Designing an antibody Fv against a fish S100 protein

The target is Protein S100 from Percomorphaceae: MESAINALVSGFKAYAGRDGSSDTLSRDEFYRLVSSELPNFIKKADDPAAIDQLMSSLDKNNDGELNFLEFWQLIGQLASKHGRFSQ

The starting Fv, with each chain numbered sequentially, is: VH: QVQLQQSGPELVKPGVSVKISCKASGYTFTSYNSYWVKQRPGQGLEWIGWISPGRGRTKYNEKFKGKATLTADTSSSTASMQLSSLTSEDSAVYFCARYLYLSYAYWGQGTSVTVSS VL: DIVLTQSPASLAVSLGQRATISCRASESLIEGHNIFLNWYQQKPGQPPKLLIYRASSLHSGIPARFSGSGSRTDFTLTINPVEADDVATYYCQQTLSYPETFGSGTKLEIK

The predicted pose of the binder on its target:
């Protein structure tokens, strides 16, 4: 389990900071991450409108960026769906 | 409906500054970068930079550092660009745009700036 | 900076025929599963209008007679069949790296 957490942290860091902040994903960085790293887990991962809606649902303070915890909310949703857990 | 409404045309003398505004509606202004593009008559398009109103961050094309200053007023949902020390090379149409992940899906109507000596 | 070279600079096509516009990048525009090449249409006195994103994806509301193809450095916009409403200047754009850059444009006219 620790290696999976490390991989997700490293994945986040690889995309964060392209637009000047290493602690958050901008909308552009988020799109690049999802379309490149999660193409099979997210339907229409290459559709800008679909990813725009997804980002908006995660960006709780509406500042156009996701912190790591908001990103983890997405991972939790994907893991729940992949594992076929209720919710 | 996403709309970007720019300020009217400017006719100015060399050496002064001008401020172009872009009022956004139909979306959460703080959640999207506002982009700026220059188009000289009969020429192509040049990316100037963007501003993130939610975080106050900016990114500039190095070519426009010192020429363009981007600001945003979240209370009025208005992005602005100030062009300083105007010369004839600054005569152009300037557009604001909103990004939709790696493409400019929404554009303002453009603001013509004419610098006449 | 990534340079985009469009050809031809202008082109005249009969109604109902095919128009083909080329965009060549100085570097590959691929990163992962993404292709960072867009196409815009611009009519006089109007802002650019997005036609194609990711080299080949048709933007919402754009007629299917517009299509994009290509990969890496060589990209093509195809209009088939050409209609009178298509008289405009067409630009390609890359958004892979800063500064974002545009091609010099291709003016389409009807014969």
């Amino acid at each position: 389990m620790e290696s999976a957490i490390n991989a997700l942290v490293s994945g986040f860091k690889a995309y964060a900071g392209r637009d000047g902040s290493s602690d958050t994903l901008s909308r552009d960085e988020f799109y690049r991450l999802v379309s490149s790293e999660l193409p099979n887990f997210i339907k229409k991962a290459d559709d800008p409108a679909a990813i725009d809606q997804l980002m908006s649902s995660l960006d709780k303070n509406n500042d156009g960026e996701l912190n790591f915890l908001e990103f983890w909310q997405l991972i939790g949703q994907l893991a729940s769906k992949h594992g076929r857990f209720s919710q | 409906q996403v709309q970007l409404q720019q300020s009217g045309p400017e006719l100015v003398k060399p050496g002064v500054s001008v401020k172009i505004s872009c009022k956004a509606s139909g979306y959460t202004f703080t959640s999207y970068n506002s982009y700026w593009v220059k188009q000289r008559p009969g020429q192509g398009l040049e990316w100037i930079g963007w501003i993130s109103p939610g975080r106050g961050r900016t990114k500039y094309n190095e070519k426009f550092k010192g020429k363009a200053t981007l600001t945003a007023d979240t209370s009025s949902s208005t992005a602005s660009m100030q062009l300083s020390s105007l010369t004839s090379e600054d005569s152009a149409v300037y557009f604001c745009a909103r990004y939709l992940y790696l493409s400019y899906a929404y554009w303002g109507q453009g603001t013509s700036v004419t610098v006449s000596s | 900076d990534i340079v985009l070279t469009q050809s031809p600079a202008s082109l005249a096509v009969s109604l109902g025929q095919r128009a083909t516009i080329s965009c060549r990048a100085s570097e590959s525009l691929i990163e992962g599963h993404n292709i960072f090449l867009n196409w815009y249409q611009q009519k006089p006195g109007q802002p650019p209008k997005l036609l194609i994103y990711r080299a080949s994806s048709l933007h919402s509301g754009i007629p299917a007679r517009f299509s994009g193809s290509g990969s890496r450095t060589d990209f093509t916009l195809t209009i088939n069949p050409v209609e009178a409403d298509d008289v405009a200047t067409y630009y390609c754009q890359q958004t892979l790296s800063y500064p974002e850059t545009f091609g010099s444009g291709t003016k389409l006219e009807i014969k």

Every structure and every effect on binding described here is computed, not measured.

The first variant changes H:Arg57 to Phe and H:Tyr101 to Arg (H: and L: mark the antibody's heavy and light chains; target residues have no prefix). It ranks far worse than the parent sequence, the best design so far. In the parent, H:Arg57 of CDR-H2 touches Ser21 and forms a salt bridge with Glu65, while H:Tyr101 of CDR-H3 lies against Tyr31, Pro48, Ile51 and Asp52. Phenylalanine cannot pair with an acid, and arginine may suit that partly nonpolar patch poorly, but the variant has no reliable pose in which to examine either idea.

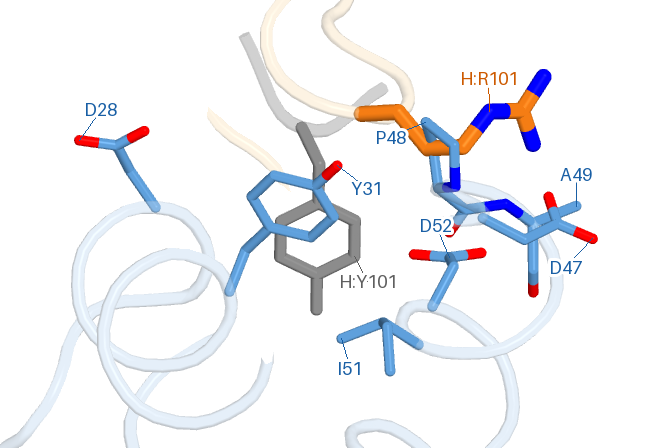
H:Tyr101 to Arg laid onto the parent's pose near Tyr31, Pro48, Ile51 and Asp52, with the old side chain gray, the new one orange and target residues blue. Throughout, dashed lines are the polar contacts of just the one model drawn; the description keeps to bonds found in a majority of the models.

Changing L:Leu96 to Thr in CDR-L3 leaves the ranking about the same. This position hydrogen-bonds to Arg32 through its backbone, which threonine does equally well. The parent is retained.

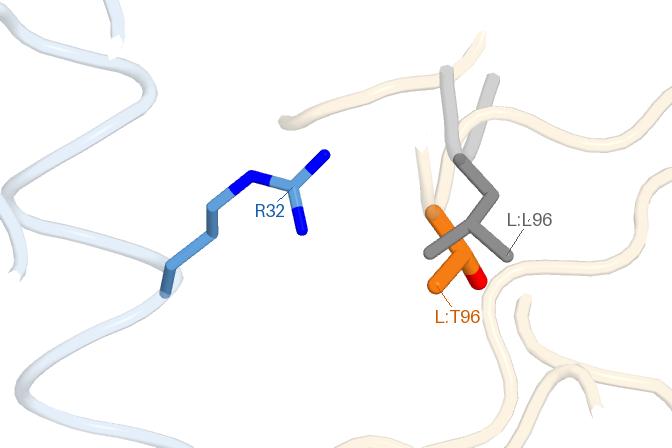
L:Leu96 to Thr beside Arg32.

H:Thr28 to Leu, in CDR-H1, also has a neutral predicted effect. Either side chain rests against Asn62, so extra nonpolar bulk appears to add nothing, and threonine stays.

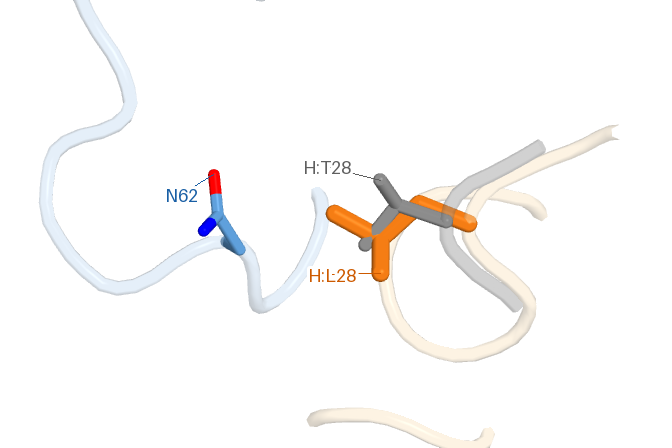
H:Thr28 to Leu beside Asn62.

H:Gly54 to Ile, in CDR-H2, is predicted to impair binding. Glycine only grazes Asp63; isoleucine presses against it, and the neighboring H:Arg55 stops packing there. A bulky, nonpolar group is probably a poor partner for this acidic loop, and the substitution is dropped.

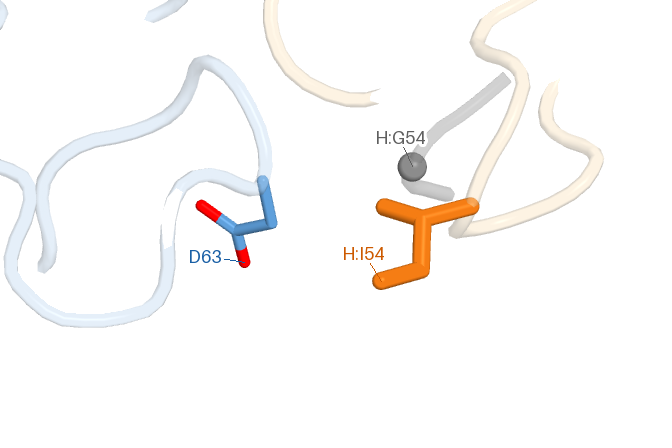
H:Gly54 to Ile beside Asp63.

With L:Thr95 changed to Ala, the ranking hardly moves and the parent stands. Like its CDR-L3 neighbor, this residue holds Arg32 by a backbone hydrogen bond, which survives shortening of the side chain.

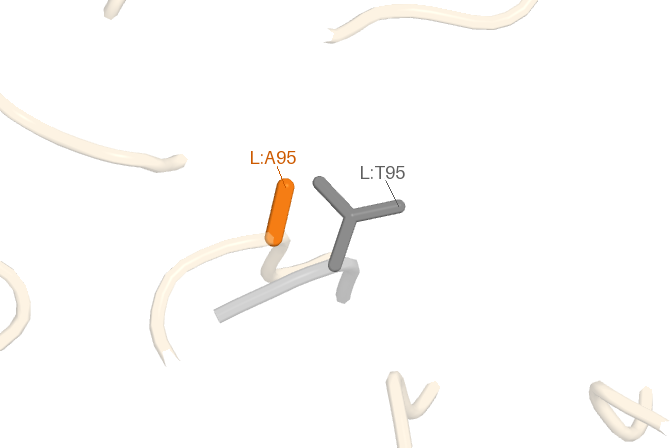
L:Thr95 to Ala, with no target residue close enough to be drawn.

The next variant combines H:Tyr32 to Glu with H:Tyr101 to His. The predicted effect is strongly negative, and the pair is discarded. H:Tyr32 in CDR-H1 normally packs against Arg27 and Asp52 and hydrogen-bonds to the latter. Glutamate could repel Asp52, and histidine offers a smaller, more polar ring to the patch around Pro48. With no dependable pose, these remain conjectures.

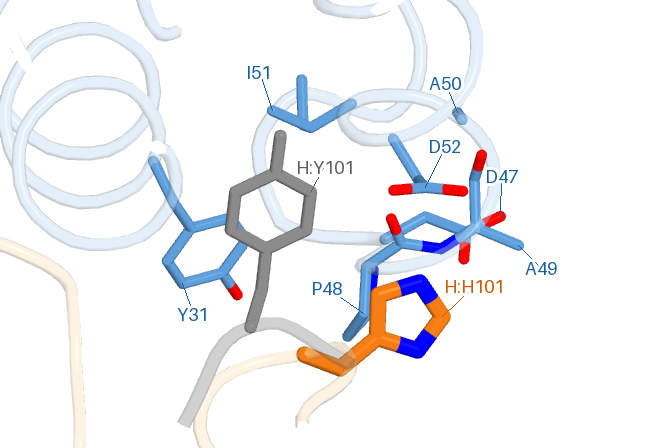
H:Tyr101 to His laid onto the parent's pose near Tyr31, Pro48, Ile51 and Asp52.

H:Ser52 to Arg, in CDR-H2, is predicted to improve binding. Serine barely reaches Asp63, whereas arginine forms salt bridges with Asp19 and Glu65 and packs against Gly64 and Glu65. Its length and positive charge apparently let it link acids on separate target loops, outweighing the loss of a hydrogen bond from L:Tyr98 to Asp19. This variant becomes the parent sequence.

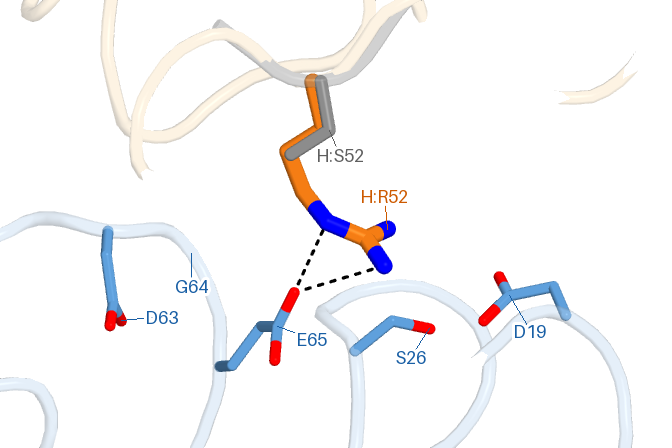
H:Ser52 to Arg among Asp19, Ser26, Asp63, Gly64 and Glu65.

A variant carrying H:Tyr32 to Phe and H:Gly54 to Arg ranks far lower and is set aside. Phenylalanine still touches Arg27, but it lacks the hydroxyl and loses contact with Asp52. The new arginine lies against Asp63 without forming a salt bridge. H:Thr28 and H:Thr30 also lose their hold on Asn62, suggesting that CDR-H1 has loosened, although either substitution could be responsible.

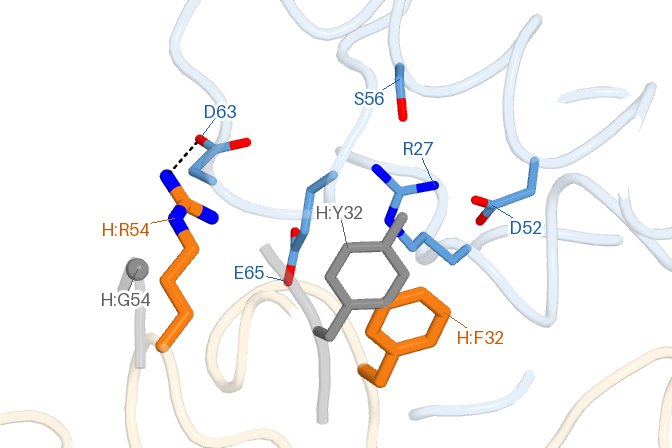
H:Tyr32 to Phe and H:Gly54 to Arg, with Arg27, Asp52 and Asp63.

For H:Tyr99 to Lys, in CDR-H3, the predicted effect is positive. Tyrosine packs against Asp28 and hydrogen-bonds to it; lysine makes a salt bridge instead, and a full positive charge is plausibly the better match for this carboxylate. H:Leu100 also gains contact with Pro48, and L:His33 with Pro39. H:Lys99 joins H:Arg52 in the parent.

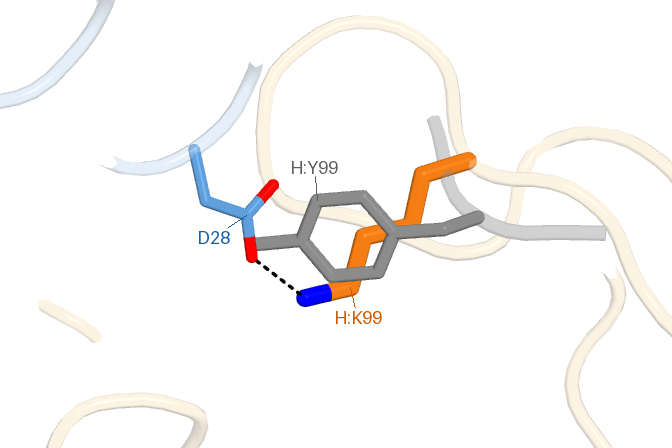
H:Tyr99 to Lys beside Asp28.

Substituting H:Arg55 to Lys together with L:Thr95 to Leu ranks worse, so neither is kept. Locally, little seems amiss: lysine packs against Asp63 and forms a salt bridge with it, and leucine preserves the backbone bond to Arg32. However, H:Arg52 loses its salt bridge to Asp19 and H:Arg57 its packing on Glu65. These indirect losses may explain the result, but cannot be assigned to one substitution.

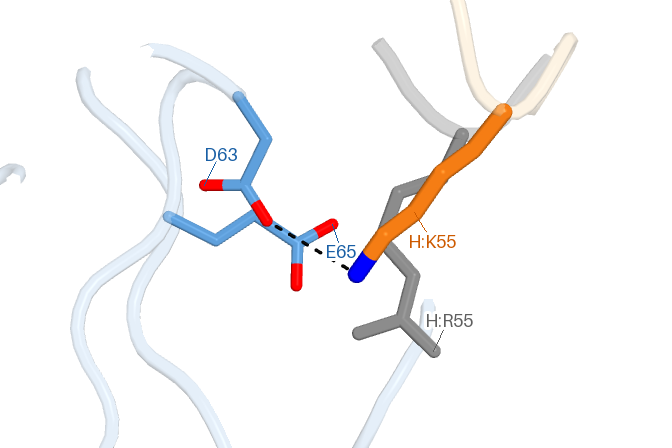
H:Arg55 to Lys beside Asp63 and Glu65.

The variant with H:Ser31 to Ala and L:Asn34 to Leu ranks higher. In CDR-H1, alanine keeps serine's backbone hydrogen bond to Arg27 and its contact with Asn62. In CDR-L1, leucine gives up asparagine's hydrogen bond to Ser35 but packs against both Ser35 and Arg32. A nonpolar side chain may sit more comfortably on this helix, though the contributions of the two substitutions cannot be separated. Both enter the parent sequence.

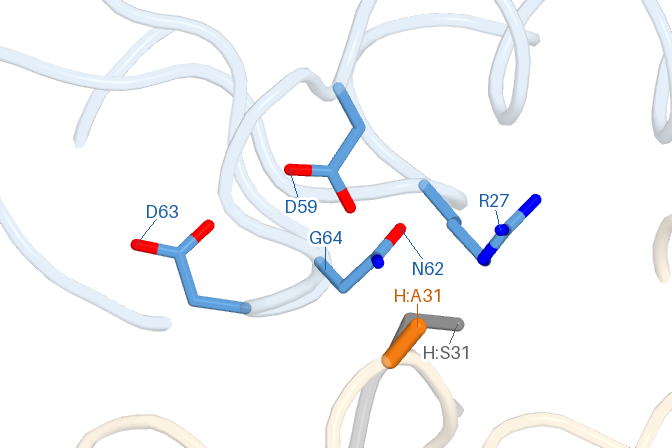
H:Ser31 to Ala near Arg27, Asp59 and Asn62.

H:Arg57 to Asn is predicted to impair binding. Arginine packs against Ser21 and Glu65 and pairs with the glutamate's charge, while the short, neutral asparagine only brushes Asp19 and Glu65. The bridge from H:Arg52 to Asp19 disappears too. Reach and charge both seem to matter here, and arginine remains.

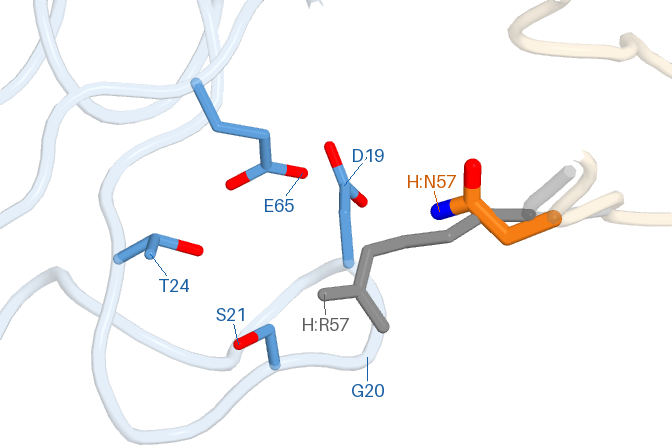
H:Arg57 to Asn near Asp19, Ser21 and Glu65.

H:Gly54 to Ser paired with L:Gly32 to Arg ranks level with the parent and is not adopted. Both glycines have only glancing contacts. Serine adds a hydrogen bond to the backbone of Asp63, and the CDR-L1 arginine packs against Tyr15, bonds to Ser36 through its backbone and forms a salt bridge with Glu37. The gains may be offset by lost packing at H:Arg55, H:Arg57 and H:Tyr101.

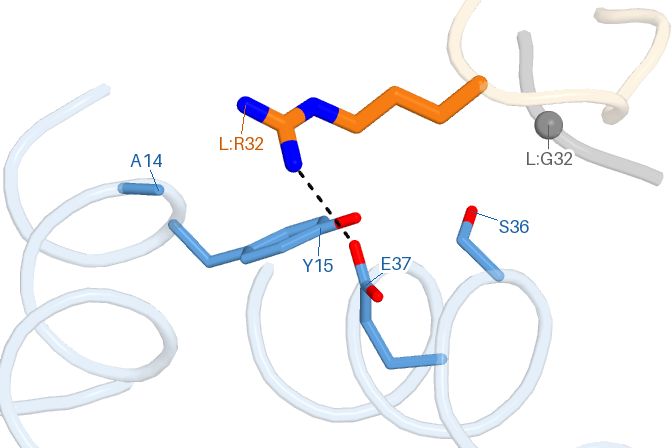
L:Gly32 to Arg near Tyr15, Ser36 and Glu37.

Changing L:Thr95 to Val and L:Ser97 to Asp makes little predicted difference, and the parent is unchanged. Valine maintains the backbone bond to Arg32, and neither serine nor aspartate at position 97 makes lasting contact with the target.

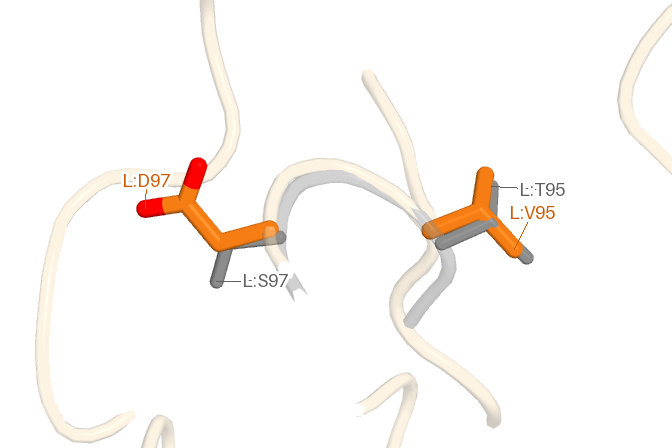
L:Thr95 to Val and L:Ser97 to Asp, with no target residue close enough to be drawn.

When H:Tyr101 to Gly accompanies L:Leu34 to Phe, the predicted effect is neutral. Glycine gives up nearly all of tyrosine's packing against Tyr31, Pro48 and Ile51, while phenylalanine keeps leucine's contacts and extends them to Tyr31. One ring may compensate for the other, or H:Tyr101 may matter less than its contacts suggest. Neither substitution is carried forward.

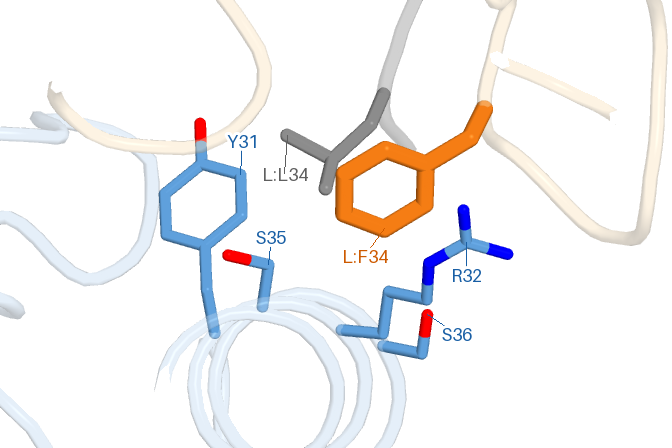
L:Leu34 to Phe near Tyr31, Arg32 and Ser35.

H:Arg57 to Lys ranks about the same as the parent, which is kept. Lysine packs against Gly20 rather than Ser21 and Glu65, but preserves the salt bridge to Glu65. Set beside the asparagine result, this suggests that a long, positive side chain is the essential feature.

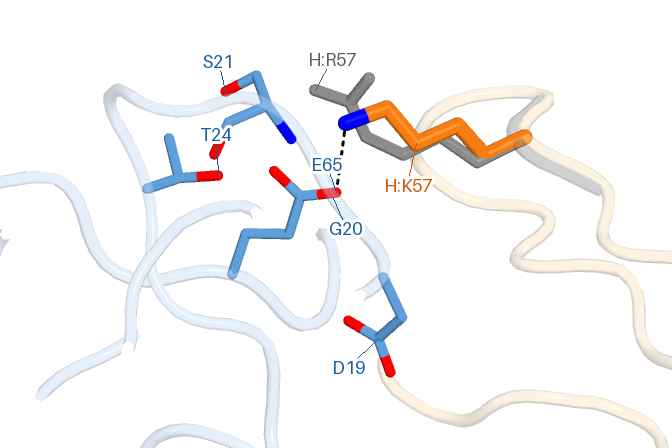
H:Arg57 to Lys near Gly20, Ser21 and Glu65.

L:Leu34 to Met produces no appreciable change in rank, and leucine stays. Methionine touches Ser35 but no longer Arg32, so that particular contact appears dispensable.

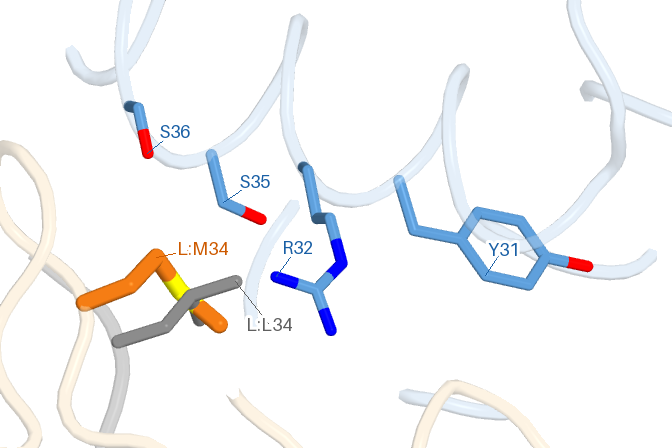
L:Leu34 to Met near Arg32 and Ser35.

The best design overall therefore carries H:Ser31 to Ala, H:Ser52 to Arg, H:Tyr99 to Lys and L:Asn34 to Leu. It ranks far better than the starting Fv, and its interface is predicted with confidence.

Its sequence is: VH: QVQLQQSGPELVKPGVSVKISCKASGYTFTAYNSYWVKQRPGQGLEWIGWIRPGRGRTKYNEKFKGKATLTADTSSSTASMQLSSLTSEDSAVYFCARKLYLSYAYWGQGTSVTVSS VL: DIVLTQSPASLAVSLGQRATISCRASESLIEGHLIFLNWYQQKPGQPPKLLIYRASSLHSGIPARFSGSGSRTDFTLTINPVEADDVATYYCQQTLSYPETFGSGTKLEIK

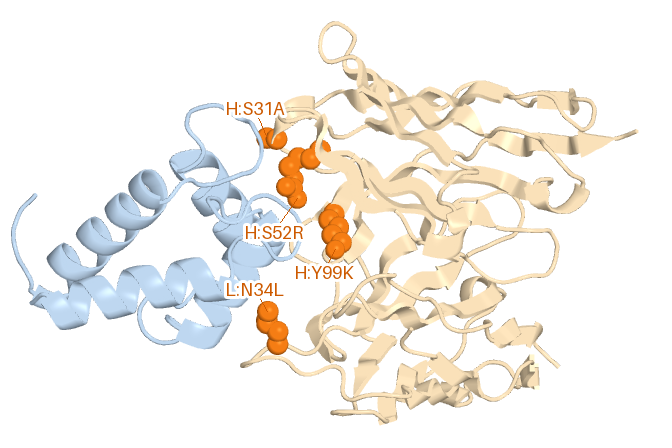
The whole final complex, with the target pale blue, the binder pale orange and side chains that differ from the start as orange spheres.

Against this target, the predictions chiefly favor long, positive side chains that reach acidic residues: H:Arg52 at Asp19 and Glu65, H:Lys99 at Asp28, and arginine or lysine at heavy-chain position 57 for Glu65. H:Arg55 adds a bridge to Asp63. The target's basic residues are met by L:Glu31, which pairs with Arg18 and Arg32, and by the backbone at light-chain positions 95 and 96, where the side chains have some freedom.

Around these charges, the predictions favor a nonpolar residue at light-chain position 34 and alanine at heavy-chain position 31, adopted only as a pair. H:Leu100 and H:Tyr101 cover the patch around Pro48, although the tyrosine can be lost when light-chain position 34 is phenylalanine. H:Tyr32 is worth preserving for its hydrogen bonds to Arg27 and Asp52, with the caution that it is replaced only alongside other changes. The clearest things to avoid are a bulky side chain at heavy-chain position 54 and a short, uncharged one at 57.